Editing a nanobody against a putative pterin-4-alpha-carbinolamine dehydratase

The target, a putative pterin-4-alpha-carbinolamine dehydratase from Micromonosporaceae: MGVVWKRGQRHDYLSEAFSQLPGWMRDGDGIKRTLQLDDAQHTVLTERITVAADALGVRPHIRRLDGRTQIKVCCGSESALTPSEVGLAARIEAIYSQITR

The starting nanobody binder, numbered sequentially along its chain: QVQLVESGGGSVQAGGSLRLSCAASGNTDNLFVMGWFRQGPGKEREGVASIMLFLGTTYYTDSVKGRFTISQDNAKNTIYLQMNSLKPEDTAMYFCAGLYIPPGGRRPGGVEEYWGRGTQVTVSS

Modelled complex:
């Protein structure tokens, strides 16, 4: 996906961008992702997510369960995505790609 | 607070190539998507190509597919548009644009658009 927006027009670029984030799902008033990571990868991911989340002004919820890392980003509504949710999810995918290569 | 500066425009004969650059500065960590728009004489501004900066996925309008390539250099906060096999109908002012996500995330309409001043591309027959 690249998002093509029209200047000054209403366009649901957030939904279009979200559709390009594999593995992210709507979850109530937020979005969630579950990743398969070892303990060292989880630690690195958590540190880098914290930096990205601070830059976007959001607080993700991160849990570690049986080799899985669960991430929930909350701040939207059940009917609407927010720019910060989509932006953080995109940054998390980039971090994930880097640490698993 | 993001500033976008285009370069690389110019005049070329049909069939030629040009490479546009757009350097981003300021709070670039919050840019989400960058892309290129163009406006030809007497025409409305249209999207040409875009790239989702963190995932690298790209989009192209149909008229440039196979001829134009958008790319990024994250170390330089710069995107490029490689334009090959140029045609006179590609003549336009080309604008770099970015979608910025302000901190705080929960506000309605929270994405901001930033635009460069444009760089002229002229393709002669």
């Amino acid at each position: 996906m690249g998002v093509v927006w029209k200047r000054g027009q209403r366009h649901d670029y957030l939904s279009e961008a979200f559709s390009q984030l594999p593995g992210w799902m709507r979850d109530g008033d937020g979005i969630k992702r579950t990743l398969q990571l070892d303990d060292a990868q989880h630690t690195v991911l958590t540190e880098r997510i914290t930096v990205a989340a601070d830059a976007l002004g959001v607080r993700p919820h991160i849990r570690r369960l049986d080799g899985r890392t669960q991430i929930k980003v909350c701040c939207g509504s059940e009917s609407a995505l927010t720019p910060s949710e989509v932006g953080l999810a995109a940054r998390i995918e980039a971090i994930y790609s880097q640490i698993t290569r | 607070q993001v500033q976008l500066v285009e370069s690389g425009g110019g005049s070329v004969q049909a069939g030629g190539s040009l490479r546009l650059s757009c350097a981003a500065s300021g709070n670039t960590d919050n840019l989400f998507v960058m892309g290129w728009f163009r406006q030809g004489p007497g025409k409305e501004r249209e999207g040409v190509a875009s790239i989702m900066l963190f995932l690298g996925t790209t989009y192209y309008t149909d008229s440039v597919k196979g001829r134009f390539t958008i790319s990024q250099d994250n170390a330089k906060n710069t995107i490029y548009l490689q334009m090959n096999s140029l045609k006179p109908e590609d003549t336009a002012m080309y604008f770099c644009a970015g979608l910025y996500i302000p901190p705080g995330g929960r506000r309605p309409g929270g994405v901001e658009e930033y635009w460069g001043r444009g760089t002229q591309v002229t393709v002669s027959s």

All structures and binding effects here are computational predictions, not experimental measurements.

What is the expected affinity change with glutamate in place of the binder's Asn30 (CDR1) and tyrosine in place of Phe54 (CDR2)?

Prediction: A decrease relative to the parent sequence, meaning the best design so far, here the starting one. The edits add a negative charge and a hydroxyl. Neither sequence has a reliable modelled pose, so the comparison is tentative and no contact explains it.

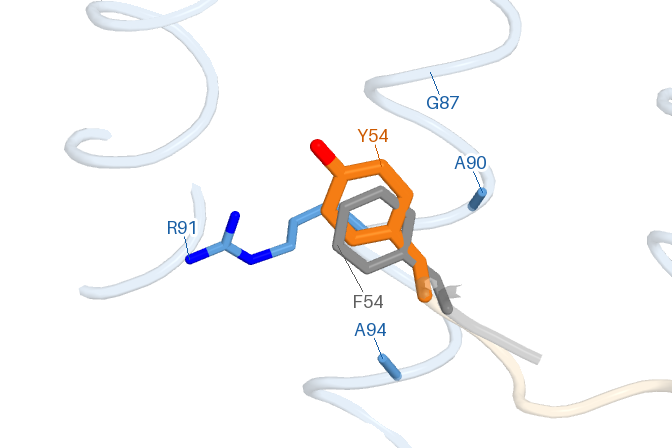
Tyrosine in place of Phe54 near target Ala90 and Arg91, with the old side chain gray, the new one orange and target residues blue. These views use one predicted model apiece and draw its polar contacts as dashes; the text goes by what most predictions agree on, which may be fewer bonds.

With tyrosine in place of both Leu55 (CDR2) and Leu99 (CDR3), is the binder predicted to hold onto the target as well as before?

Prediction: No, it holds on less well. Aromatic rings need more room than leucines, but with the pose still uncertain, crowding is only a guess.

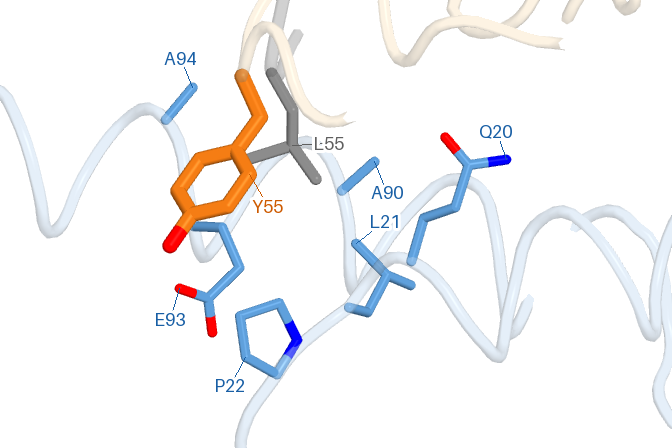
Tyrosine in place of Leu55, near target Gln20, Leu21 and Ala90.

Is the variant with leucine in place of Phe54 and alanine in place of Leu55 predicted to bind more tightly than the parent sequence?

Prediction: No, less tightly. Both edits remove nonpolar surface from CDR2, though neither model is dependable enough to show whether it touched the target.

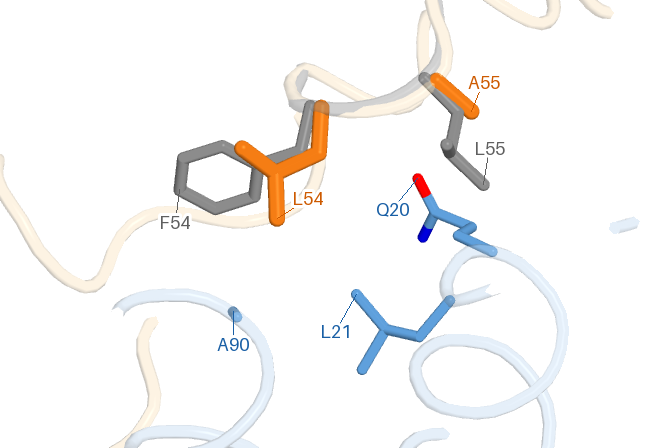
Leucine in place of Phe54 and alanine in place of Leu55 near target Gln20, Leu21 and Ala90, with the old binder overlaid on the new pose.

What affinity change is expected from leucine in place of Phe54 together with methionine in place of Arg106 (CDR3)?

Prediction: A decrease. The binder gives up an aromatic ring and a positive charge. Its placement remains unsettled, and neither loss can be singled out.

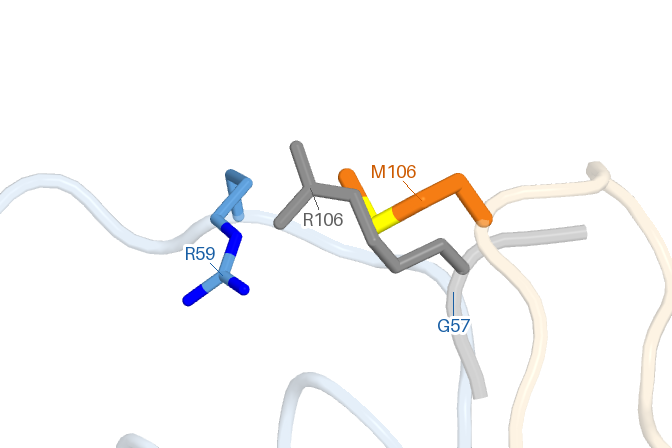
Methionine in place of Arg106 near target Gly57 and Arg59, with the old binder overlaid on the new pose.

Does the modelled hold stay as good with glycine in place of Asn30, proline in place of Ser50 (CDR2) and isoleucine in place of Val111 (CDR3)?

Prediction: No, it weakens. Glycine loosens a backbone, proline restricts it and isoleucine adds a little bulk. Without a trustworthy pose, the cause stays open.

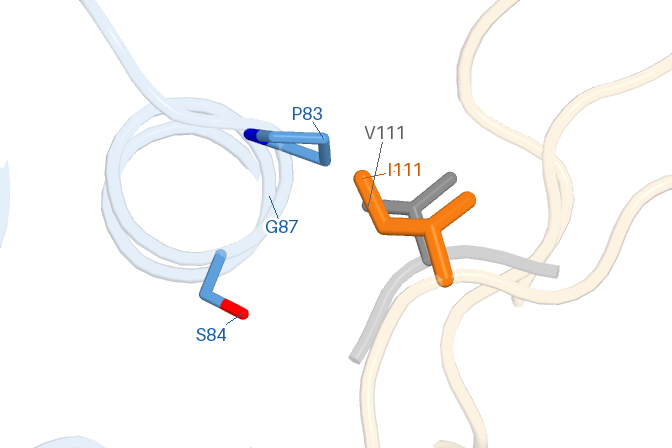
Isoleucine in place of Val111 near target Pro83, Ser84 and Gly87, with the old binder overlaid on the new pose.

Is tighter binding predicted with glycine in place of Ser50, threonine in place of Leu55 and arginine in place of Gly104 (CDR3)?

Prediction: No, looser binding. CDR2 loses a hydroxyl at one position and hydrophobic bulk at another, while CDR3 gains a long, charged side chain. The complex is again too uncertain to interpret.

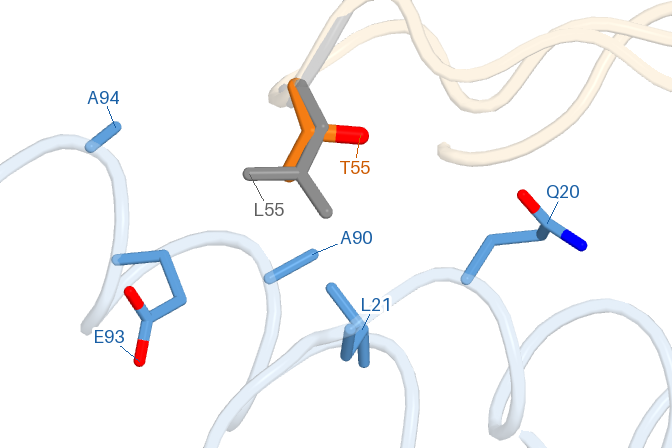
Threonine in place of Leu55, near target Gln20, Leu21 and Ala90.

What is the expected affinity change with lysine in place of Ser50 and methionine in place of Phe54?

Prediction: A decrease. Lysine is much longer than serine and costly to bury, and methionine lacks phenylalanine's flat face. No credible pose tests either explanation.

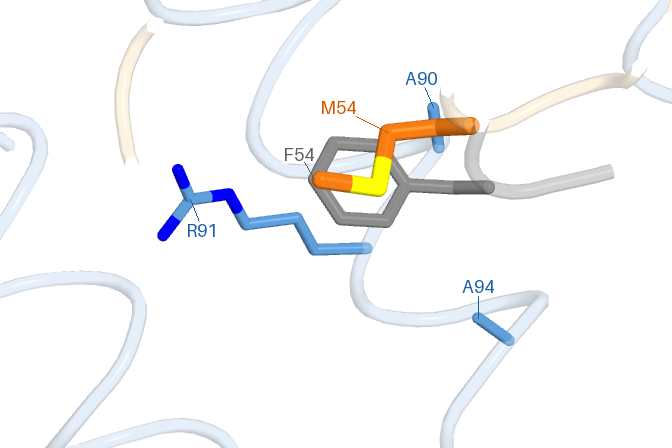
Methionine in place of Phe54, near target Ala90, Arg91 and Ala94.

With aspartate in place of both Tyr59 (CDR2) and Glu113 (CDR3), is the binder expected to hold on as well as before?

Prediction: Yes, about as well, and the edits are not kept. Since both poses are doubtful, the tie is little evidence that either original side chain is dispensable.

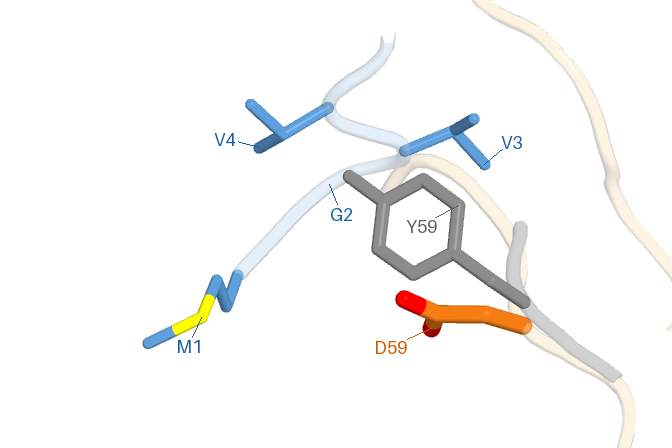
Aspartate in place of Tyr59, near target Met1, Gly2, Val3 and Val4.

Does the model give tighter binding with tryptophan in place of Tyr59, glutamate in place of Gly104 and glutamine in place of Glu113?

Prediction: No, less tight. A ring grows in CDR2 and a negative charge moves within CDR3, but there are no dependable contacts to account for the result.

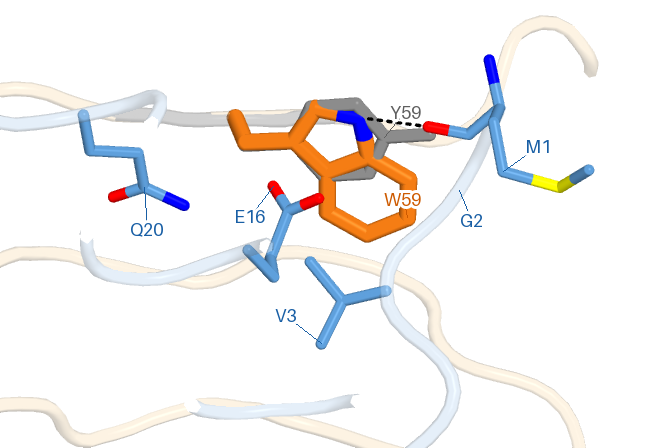
Tryptophan in place of Tyr59 near target Val3, Glu16 and Gln20, with the old binder overlaid on the new pose.

What affinity change is expected with methionine in place of Tyr59 and tyrosine in place of Arg106?

Prediction: A decrease, again tentative because the pose is unresolved. CDR2 loses a ring and its hydroxyl, while CDR3 trades a charge for a ring. The starting design remains the parent sequence.

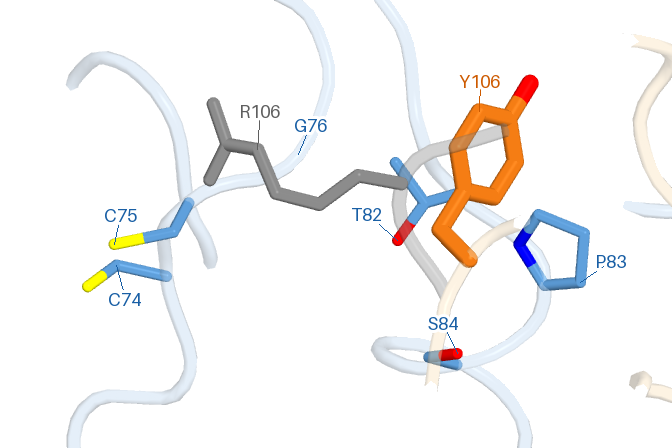
Tyrosine in place of Arg106, near target Cys75, Thr82, Pro83 and Ser84.

With serine in place of both Gly105 and Arg107 in CDR3, is the binder predicted to hold on as well as before?

Prediction: Yes, and far better. This variant becomes the parent sequence, and it has a well-defined pose. Ser105 hydrogen bonds through its backbone to target Ser84, while Ser107 only brushes target Thr82 and Pro83.

These contacts are modest for so large a gain. Replacing a flexible glycine and a bulky, charged arginine may let the whole loop settle against the target, but the edits come together and neither can take the credit alone.

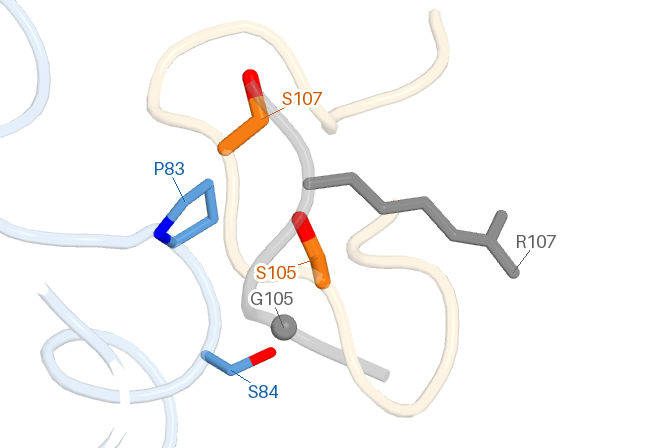
Serine in place of Gly105 and Arg107, near target Pro83 and Ser84.

Is the variant with serine in place of Thr57 (CDR2) and isoleucine in place of Pro102 (CDR3) predicted to bind more tightly than the parent sequence?

Prediction: Yes, more tightly, so both edits are carried forward. Ser57 keeps threonine's hydrogen bond to target Gln20 but gives up the packing against it. Ile102, like the proline, just grazes target Leu56 and Ser84.

The gains lie elsewhere in the binder: Met52 now lies against target Tyr13, Tyr59 hydrogen bonds to target Gln20, and Ile101 rests on target Ser84. The backbone bond from binder Ser105 is lost. The edits probably act indirectly, letting their neighbours sit closer.

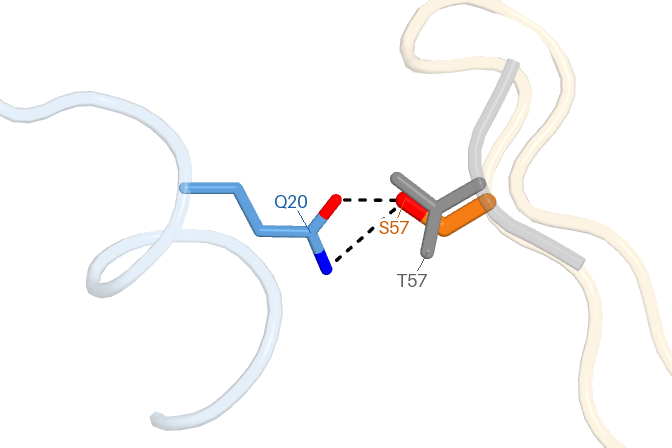
Serine in place of Thr57, beside target Gln20.

What is the expected affinity change with leucine in place of Phe32 (CDR1) and phenylalanine in place of Ser107?

Prediction: A decrease. Phe32 spans target Tyr13, Ala17, Val86, Gly87 and Ala90, whereas leucine keeps only Tyr13. Phe107 makes no more of target Thr82 and Pro83 than serine does.

Binder Tyr59 picks up target Gly2, but binder Met52 leaves target Val4 and Glu16, and binder Leu55 leaves target Gln20. A likely reading is that this largely nonpolar patch needs the breadth of a phenyl ring.

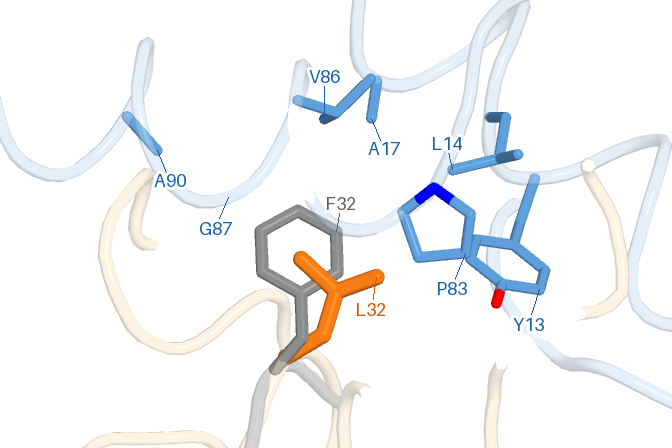
Leucine in place of Phe32, among target Tyr13, Ala17, Val86, Gly87 and Ala90.

Does the predicted hold stay as good with serine in place of Phe54, glycine in place of Ser105 and tyrosine in place of Ser107?

Prediction: No, the variant holds on less well. Ser54 still contacts target Ala90 and Arg91, and position 105 stays at the fringe of target Ser84. Tyr107 trades a glancing contact with target Thr82 and Pro83 for packing and a hydrogen bond with target His11.

However, binder Tyr59 loses its hydrogen bond to target Gln20. That loss, a smaller side chain at 54 or a looser CDR3 could outweigh the new bond.

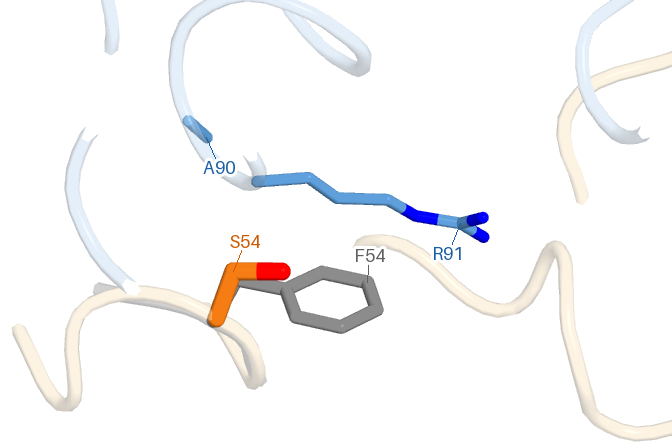
Serine in place of Phe54, beside target Ala90 and Arg91.

Is tighter binding expected with leucine in place of Tyr59 and asparagine in place of Gly98 (CDR3)?

Prediction: No, weaker binding. Tyr59 lies against target Val4 and Glu16 and hydrogen bonds to target Glu16 and Gln20. Leucine has no hydroxyl for those bonds and contacts target Gly2 and Val3 instead. Position 98 only skims target Trp5 either way.

Binder Phe32 exchanges target Ala17 for Leu14, and binder Met52 and Leu55 lose target Val4 and Gln20, respectively. Losing tyrosine's combination of packing and polar bonding is the most direct explanation.

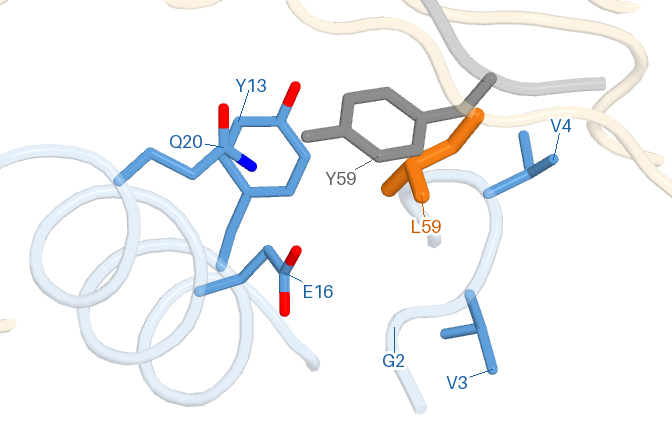
Leucine in place of Tyr59, near target Gly2, Val3, Val4, Glu16 and Gln20.

What affinity change is expected with phenylalanine in place of Ser57 and leucine in place of Pro103 (CDR3)?

Prediction: A large decrease, and the pose is no longer reliable. In the parent sequence, Ser57 hydrogen bonds to target Gln20, while Pro103 lightly touches target Ala55, Leu56 and Gly57. Phenylalanine's bulky side chain cannot make that bond, and removing the proline may relax the loop's shape. Either could be responsible.

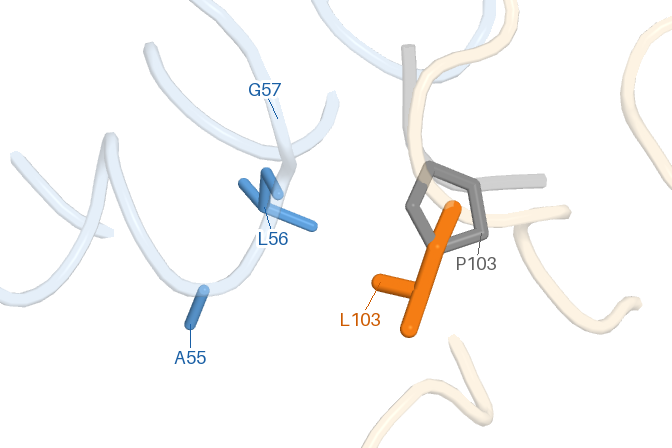
Leucine in place of Pro103, near target Ala55, Leu56 and Gly57.

With tryptophan in place of Phe32 and tyrosine in place of Pro108 (CDR3), is the binder predicted to hold on as well as before?

Prediction: No, far less well. Trp32 keeps target Tyr13 but turns to Leu14 and Pro83, abandoning Ala17, Val86, Gly87 and Ala90. Pro108 lightly borders target His11, Leu14 and Ala80 through Pro83, whereas tyrosine settles on Leu14.

Binder Val33 and Ser50 gain contact with target Tyr13, and binder Phe54 with target Gly87, but binder Met52 and Tyr59 lose target Val4, and binder Leu55 loses target Gln20. The larger rings seem to shift the interface. Together with the leucine variant, this suggests a close size match for Phe32, although neither variant isolates that position.

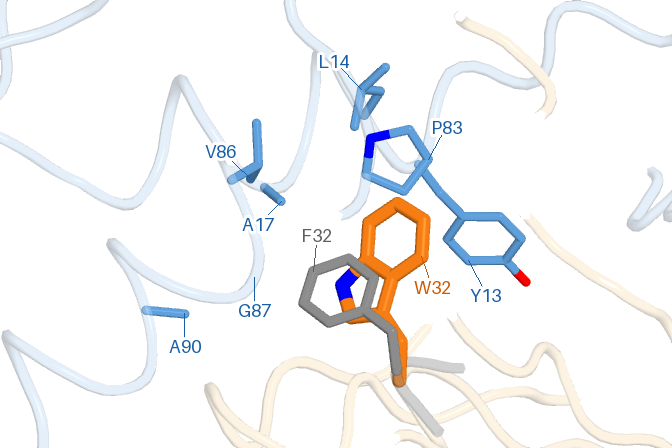
Tryptophan in place of Phe32, among target Tyr13, Leu14, Ala17, Pro83 and Val86.

Does the model give tighter binding with alanine in place of Leu99 and glutamine in place of Ser105?

Prediction: No, much less tight. Leu99 sits against the rings of target Trp5 and Tyr13, while alanine scarcely reaches Trp5. Gln105 turns a faint contact with target Ser84 into a backbone hydrogen bond.

Binder Phe32 again swaps target Ala17 for Leu14, and binder Met52 loses target Val4 and Glu16. The new bond apparently cannot repay the lost hydrophobic packing.

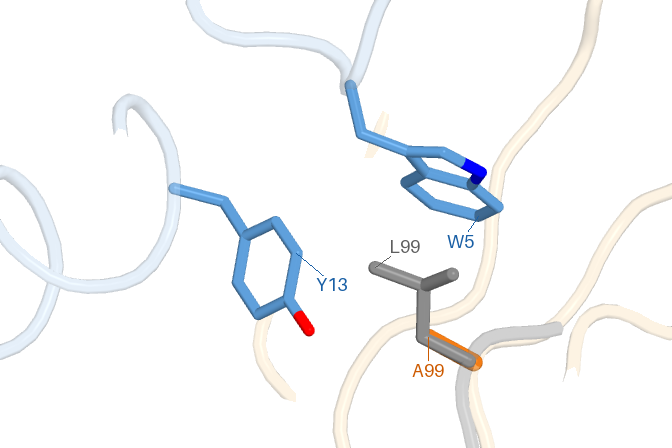
Alanine in place of Leu99, beside target Trp5 and Tyr13.

What is the expected affinity change with phenylalanine in place of Met52 (CDR2), glutamate in place of Phe54 and aspartate in place of Gly109 (CDR3)?

Prediction: An increase, and all three edits are kept. Phe52 covers the same target residues as methionine, Val4, Tyr13, Glu16 and Ala17, perhaps more snugly. Glu54 retains contact with target Ala90 and Arg91. Its charge may suit the arginine, though no salt bridge appears between them.

Asp109 hydrogen bonds to target His11, which glycine only approaches, and binder Glu113 gains contact with target Arg10. Acidic groups plausibly complement these basic residues, but the edits' shares cannot be separated.

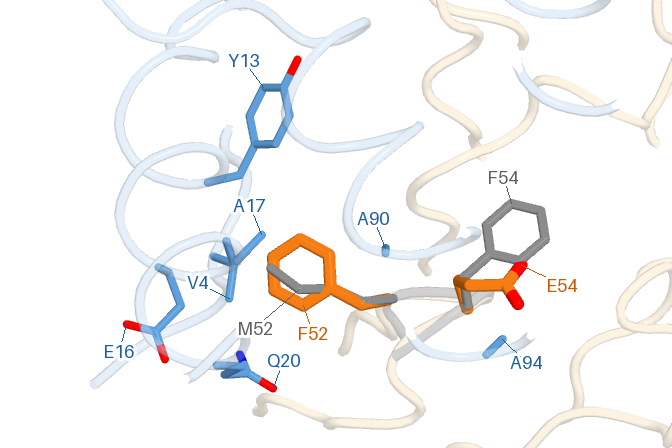
Phenylalanine in place of Met52 and glutamate in place of Phe54, near target Val4, Tyr13, Glu16, Ala17 and Ala90.

This variant is the best overall, with a confidently modelled interface and far better predicted binding than the start. It carries Phe52, Glu54, Ser57, Ile102, Ser105, Ser107 and Asp109.

Its sequence: QVQLVESGGGSVQAGGSLRLSCAASGNTDNLFVMGWFRQGPGKEREGVASIFLELGSTYYTDSVKGRFTISQDNAKNTIYLQMNSLKPEDTAMYFCAGLYIIPGSRSPDGVEEYWGRGTQVTVSS

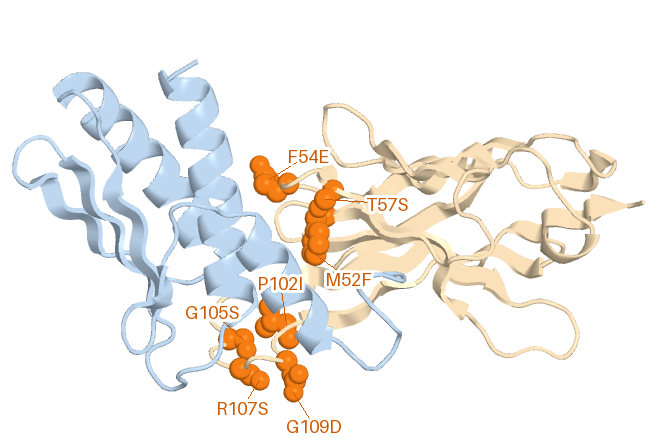
The whole final complex, with the target pale blue, the binder pale orange and side chains that differ from the start as orange spheres.

For this target, the predictions favor a well-fitted hydrophobic centre. Binder Phe32 and Phe52 cover target Tyr13 and Ala17, and binder Leu99 meets target Trp5 and Tyr13, with binder Val33, Phe37 and Ala97 also against Trp5. Binder Leu55 lies on target Ala17, Gln20, Leu21 and Ala90, and binder Ile101 on target Leu56, Pro83 and Ser84.

Around that centre they favor polar partners: binder Tyr59 for target Glu16 and Gln20, a small hydroxyl side chain at binder 57 for Gln20, and binder Asn30 and Glu54 beside target Arg91. Binder Asp109 bonds to target His11, and binder Glu113 forms a salt bridge with target Arg10. In CDR3 they favor serines at 105 and 107 with the prolines at 103 and 108 retained.

They disfavor leucine or tryptophan at binder 32, shrinking Leu99, losing Tyr59's hydrogen bonds, and aromatic rings at 57, 107 or 108. Each of these lessons comes from combined edits, so it is an inference about the individual position.